The target was a phage tail assembly protein, or possibly one domain of it: MSAKIYDISMYITNELPKVVITNDLIVTVNNRKSAVLNVQAMLTEVEKKSNAGELSEEDTSEIAIMEKALKILVGGKSADAINELDLPLPEYKKVYETIMAAATGEDPESLKETP

The starting design was a 94-residue minibinder: SKKKKKAKKLKELVDLALSVLRFLIFILKQFVKQSGGKVSGKTNEDVKEFIKTYREIYKEFKKATSTESLKKIKKKLIKLRRKVIKLIKKLVDQ

The site was mostly helical. It combined hydrophobic target residues such as Leu43, Met66 and Met100 with charged ones such as Glu62, Lys93 and Glu97, and extended to a stretch from Glu106 to Glu113. The binder faced it with three helices. All structures here were predicted, and every outcome was computed from them rather than measured.

Round 1 combined p.Ala17Lys + p.Leu24Val + p.Phe26Lys, and the modelled interface deteriorated. These first-helix residues had rested on target Glu62, Leu43 and the Thr104 to Leu111 stretch, respectively. The variant could not be placed with confidence, so its contacts were unknown and no single substitution could be blamed.

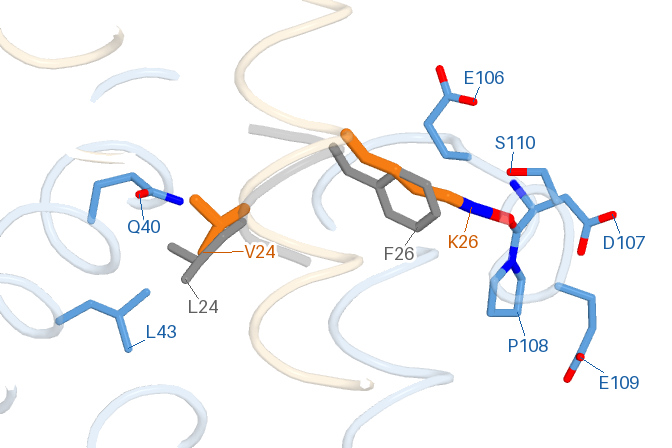
The substitutions p.Phe26Lys and p.Leu24Val near target Leu43, Glu106 and Pro108, with old side chains gray, new ones orange and target residues blue. Dashes in these pictures mark polar contacts in a single prediction; only those that persist from model to model count as bonds in the text.

With p.Lys29Tyr in round 2, the modelled interface also deteriorated. The first-helix lysine had formed a salt bridge with target Glu106, which a neutral tyrosine cannot do. That loss may have mattered, though the variant had no reliable pose to confirm it.

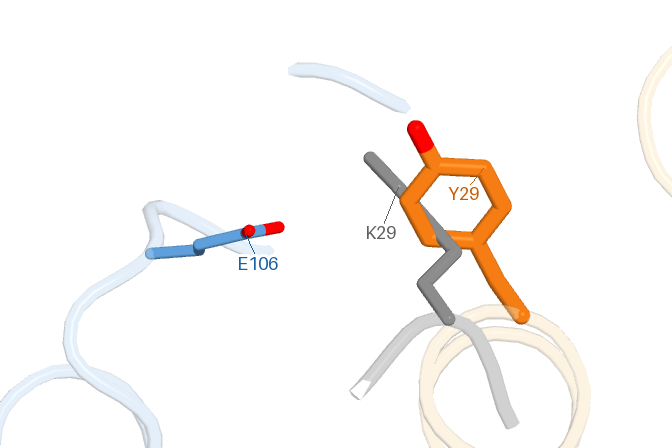
The substitution p.Lys29Tyr beside target Glu106.

Round 3 tried p.Phe23Asp, and the modelled interface held steady. The first-helix phenylalanine had lain against target Val39, Met100 and Thr104. Aspartate kept Met100 and hydrogen-bonded to target Tyr96, while binder Arg22 moved clear of nearby positive charges. These gains perhaps offset the missing ring.

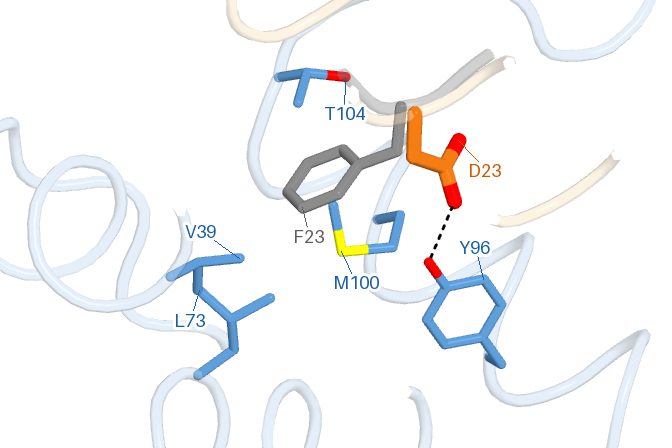
The substitution p.Phe23Asp among target Val39, Tyr96, Met100 and Thr104.

In round 4, p.Tyr54Glu made the modelled interface deteriorate. This second-helix tyrosine had covered target Leu111, and a charged carboxylate is a poor partner for leucine. That explanation remained tentative because the complex was not confidently predicted.

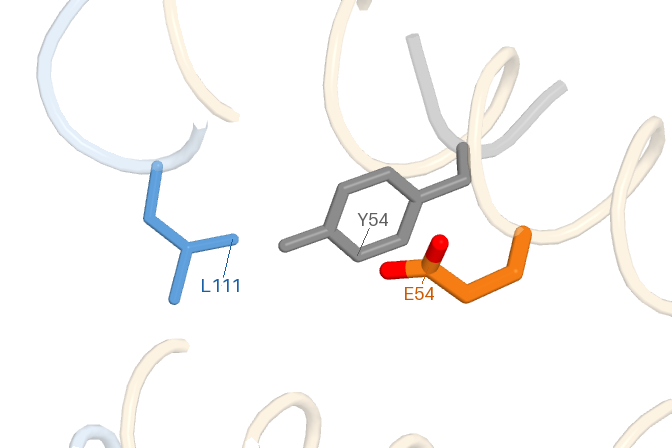
The substitution p.Tyr54Glu next to target Leu111.

Round 5 brought p.Phe31Met and little change in the modelled interface. The ring had touched target Leu37 from the first helix, whereas methionine found no consistent partner. The original contact was apparently dispensable.

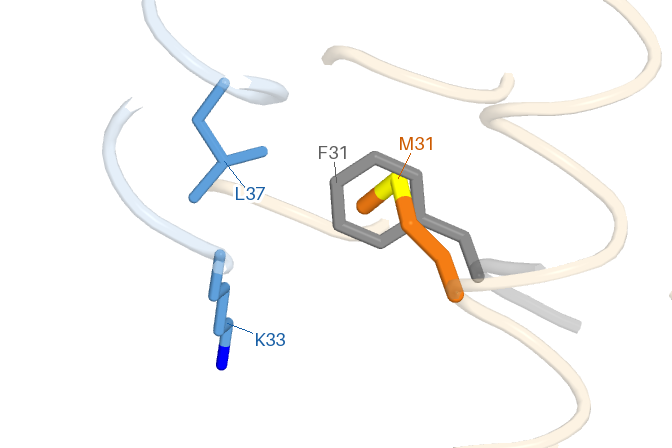
The substitution p.Phe31Met near target Lys33 and Leu37.

After p.Phe26Ile + p.Ser35Lys + p.Arg82Lys in round 6, the modelled interface was about the same. Isoleucine kept the phenylalanine's contacts except target Asp107, and neither residue at binder position 35 engaged the target steadily. On the third helix, Lys82 retained the hydrogen bond to target Asn51 and also touched Glu47.

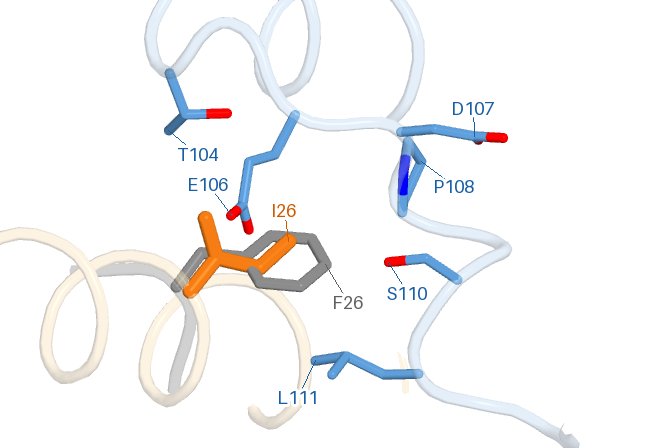
The substitution p.Phe26Ile against target Thr104, Glu106, Pro108 and Leu111.

Round 7 introduced p.Arg22Val, which improved the modelled interface and was carried forward. The first-helix arginine had made a salt bridge to target Glu97 and a hydrogen bond to the Pro108 backbone, but it also sat close to target Lys93 and Lys112. Valine simply nestled against target Leu111. Relief from like-charge repulsion may have outweighed the lost bonds.

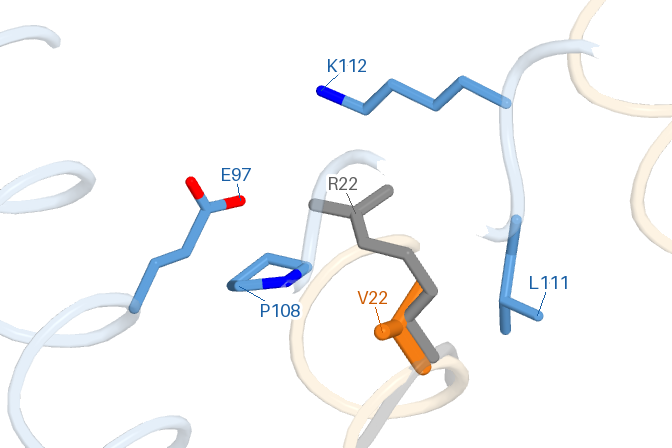
The substitution p.Arg22Val among target Glu97, Pro108, Leu111 and Lys112.

In round 8, p.Val92Arg left the modelled interface essentially unchanged. Valine, near the end of the third helix, had only grazed target Leu37. Arginine reached Gln40 with a hydrogen bond, but such bonds can earn little when they merely replace bonds to water.

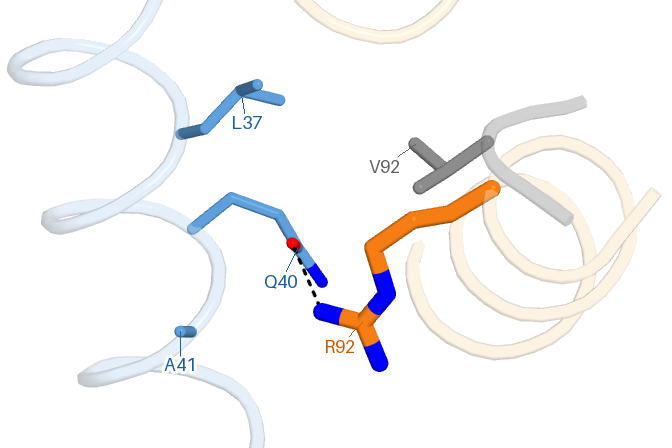
The substitution p.Val92Arg near target Leu37, Gln40 and Ala41.

Round 9 tested p.Lys33Gln, with no real shift in the modelled interface. Binder Lys33, on the first helix, had been salt-bridged to target Glu106, which glutamine only brushed. Binder Lys29 may have been partner enough for that acid.

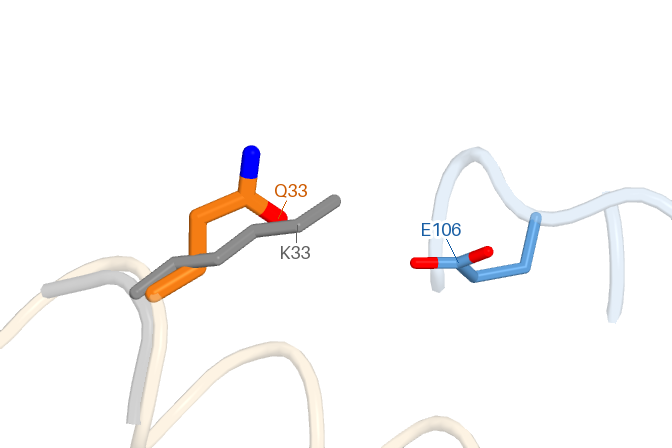
The substitution p.Lys33Gln beside target Glu106.

Next came p.Val20Leu in round 10, and the modelled interface improved. In the best design so far, this first-helix valine had only skimmed target Leu43, Met66 and Tyr96. The longer leucine settled on target Ile65, while binder Leu13 and Leu16 gained hydrophobic contacts, suggesting a snugger fit along the helix. Leu20 was kept.

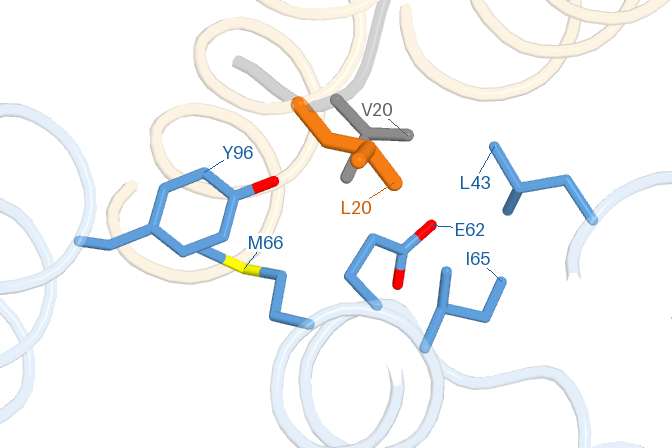
The substitution p.Val20Leu among target Leu43, Ile65, Met66 and Tyr96.

Round 11, p.Arg55Gln, made no appreciable difference to the modelled interface. From the second helix, arginine had hydrogen-bonded to the target backbone at Leu111 and Glu113. Glutamine kept the Leu111 bond, so a neutral donor seemed sufficient.

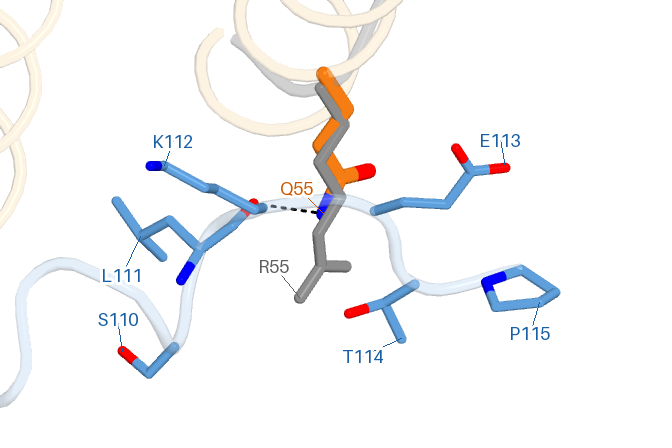
The substitution p.Arg55Gln along the target from Ser110 to Pro115.

In round 12, p.Asp15Glu caused the modelled interface to deteriorate. Both acids formed a salt bridge from the first helix to target Lys93. However, binder Glu12, Leu13 and Leu16 lost contact with target Leu89, Ile63 and Tyr92, respectively. The extra methylene may have preserved the bridge at the expense of its neighbours' fit.

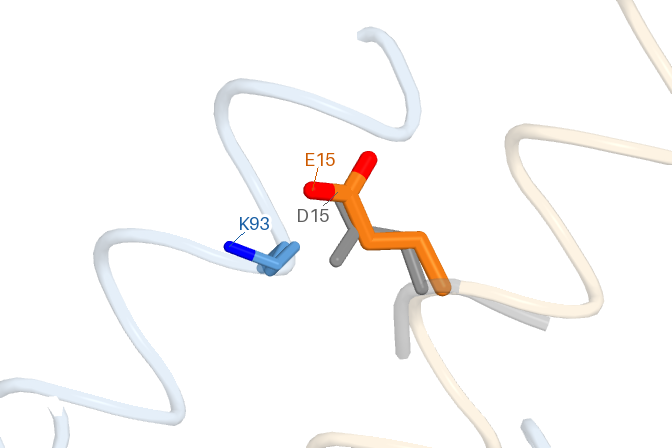
The substitution p.Asp15Glu facing target Lys93.

Round 13 repeated p.Phe23Asp, now alongside Leu20 and Val22, and the modelled interface deteriorated sharply. Aspartate again bonded to target Tyr96 and touched Met100, but the ring's contacts with Val39, Leu73 and Thr104 vanished. Binder Leu13, Leu16 and Ser19 lost contacts too. A charge in this hydrophobic setting was plausibly costlier without Arg22 next door, a reminder that a substitution's effect depends on its background.

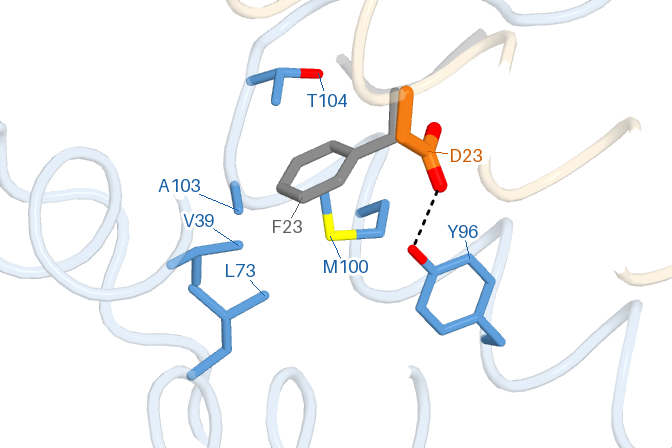
The substitution p.Phe23Asp among target Val39, Leu73, Tyr96 and Met100.

Round 14 made the substitution p.Lys74Arg, and the modelled interface improved greatly. The third-helix lysine had merely leaned on target Glu62, whereas arginine formed a salt bridge, probably helped by its reach and its broad guanidinium group. Binder Leu20 also gained contacts with target Glu62 and Met66. This became the best design so far.

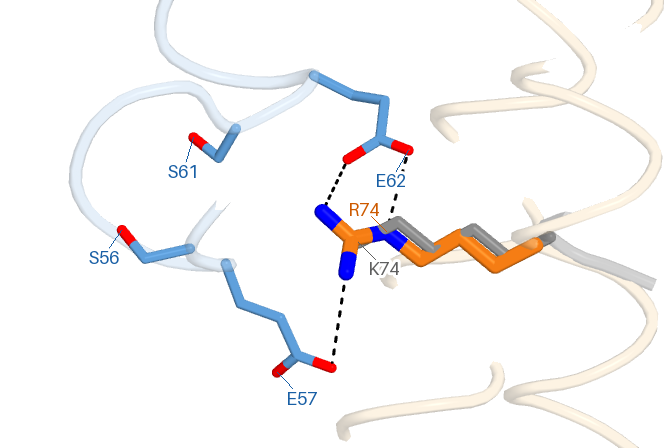
The substitution p.Lys74Arg near target Glu57, Ser61 and Glu62.

With p.Phe31Ala in round 15, the modelled interface improved, and the alanine was retained. Phenylalanine had pressed on target Val36 and Leu37, while alanine scarcely reached Gln40. Binder Ile27 shifted from target Val36 to Gln40, and binder Phe23 picked up Ala69. Since the bulkier methionine had brought no gain, a small residue may have let the helix settle more comfortably.

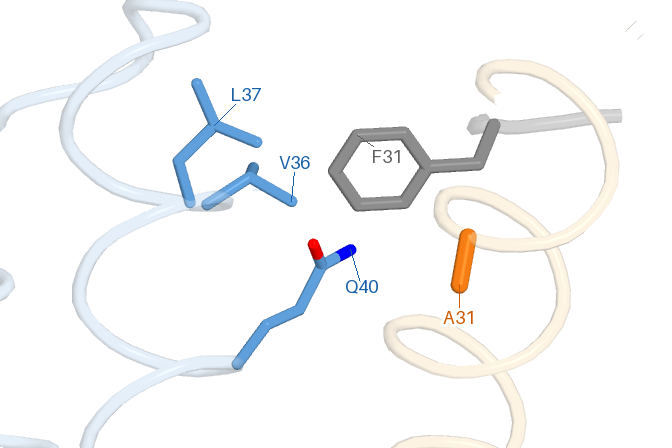
The substitution p.Phe31Ala near target Val36, Leu37 and Gln40.

Round 16 tried p.Phe26Ile alone, and the modelled interface stayed level. The ring had spanned target Met100, Glu106 to Pro108, and Leu111, while isoleucine touched just Thr104 and Glu106. As in round 6, the position did not appear to need an aromatic residue.

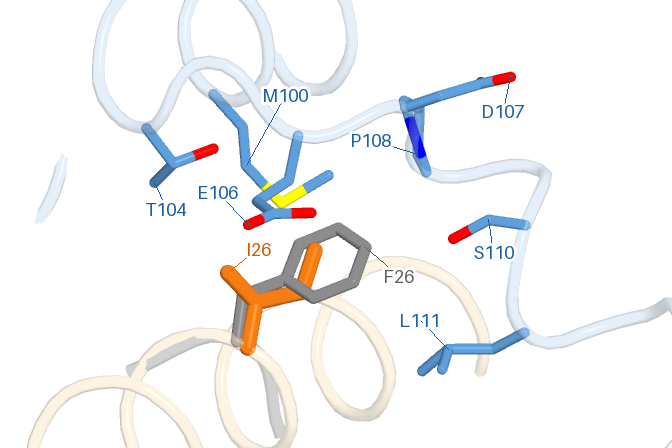
The substitution p.Phe26Ile near target Met100, Thr104, Glu106 and Pro108.

In round 17, p.Phe23Thr + p.Phe26Ile + p.Val92Arg improved the modelled interface, and all three were carried forward. Thr23 gave up much of the ring's hydrophobic contact but hydrogen-bonded to target Tyr96 without bringing a charge, and touched Met100 and Pro108. Ile26 lay on target Thr104, Glu106, Pro108 and Leu111. Where valine had only touched target Gln40, Arg92 also met Ala41 and bonded to the Leu37 backbone. Ile26 and Arg92 had each been neutral alone, but Thr23 was never isolated, so the credit belonged to the combination.

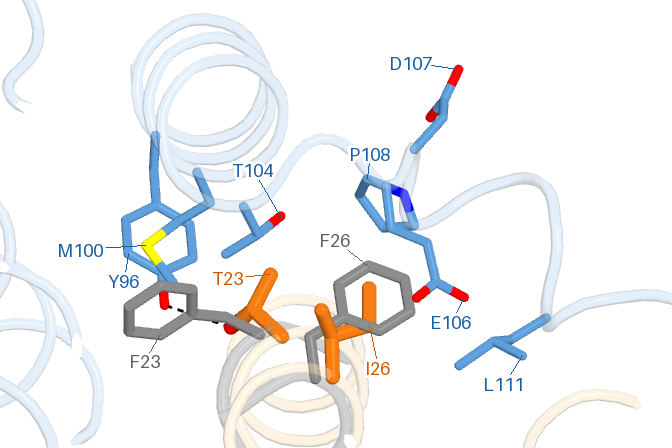
The substitutions p.Phe26Ile and p.Phe23Thr near target Tyr96, Met100, Pro108 and Leu111.

Round 18 combined p.Leu16Phe + p.Arg55Val + p.Arg92Tyr, and the modelled interface deteriorated markedly. On the first helix, Phe16 added target Leu89 and Tyr92 to the leucine's contacts. Val55 and Tyr92 of the binder, however, lost the arginines' hydrogen bonds to the target backbone, and binder Leu20 slipped off Met66. Lost bonds or crowding could have been responsible, but the effects could not be separated.

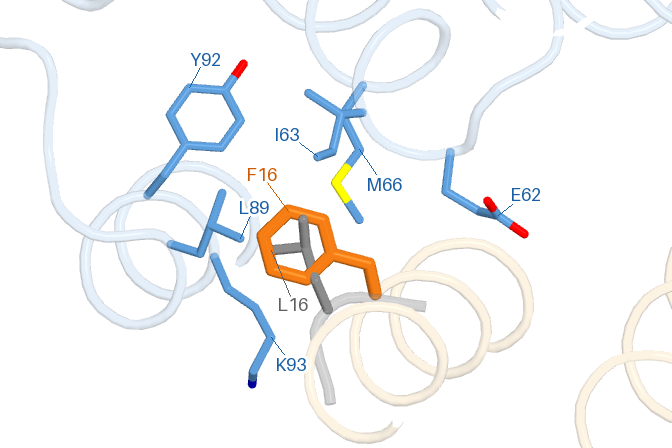
The substitution p.Leu16Phe among target Ile63, Met66, Leu89, Tyr92 and Lys93.

The best design overall came from round 17 and carried p.Val20Leu + p.Arg22Val + p.Phe23Thr + p.Phe26Ile + p.Phe31Ala + p.Lys74Arg + p.Val92Arg. Its modelled interface was confidently predicted and greatly improved over the start.

Its sequence was: SKKKKKAKKLKELVDLALSLLVTLIIILKQAVKQSGGKVSGKTNEDVKEFIKTYREIYKEFKKATSTESLKKIRKKLIKLRRKVIKLIKKLRDQ

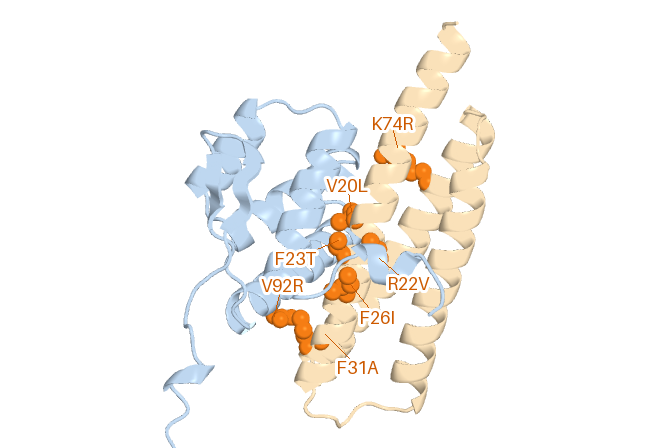
The whole final complex, with the target pale blue, the binder pale orange and side chains that differ from the start as orange spheres.

For this target, the predictions favored a largely aliphatic face on the binder's first helix: Leu16 and Leu20 against target Met66 and its neighbours, and Val22 and Ile26 against target Pro108 and Leu111, which binder Tyr54 also covered. They preferred a small residue at binder position 31 and accommodated threonine at 23, facing target Tyr96, in combination with Ile26 and Arg92.

Around that face, they favored matched charges: binder Arg74 for target Glu62, the short Asp15 for target Lys93, and probably Lys29 for target Glu106. Hydrogen-bond donors at binder positions 55 and 92 suited the target backbone, though their individual worth was unproven. The predictions argued against arginine at binder position 22, between target lysines, and against acids at 54 or, once Leu20 and Val22 were in place, at 23.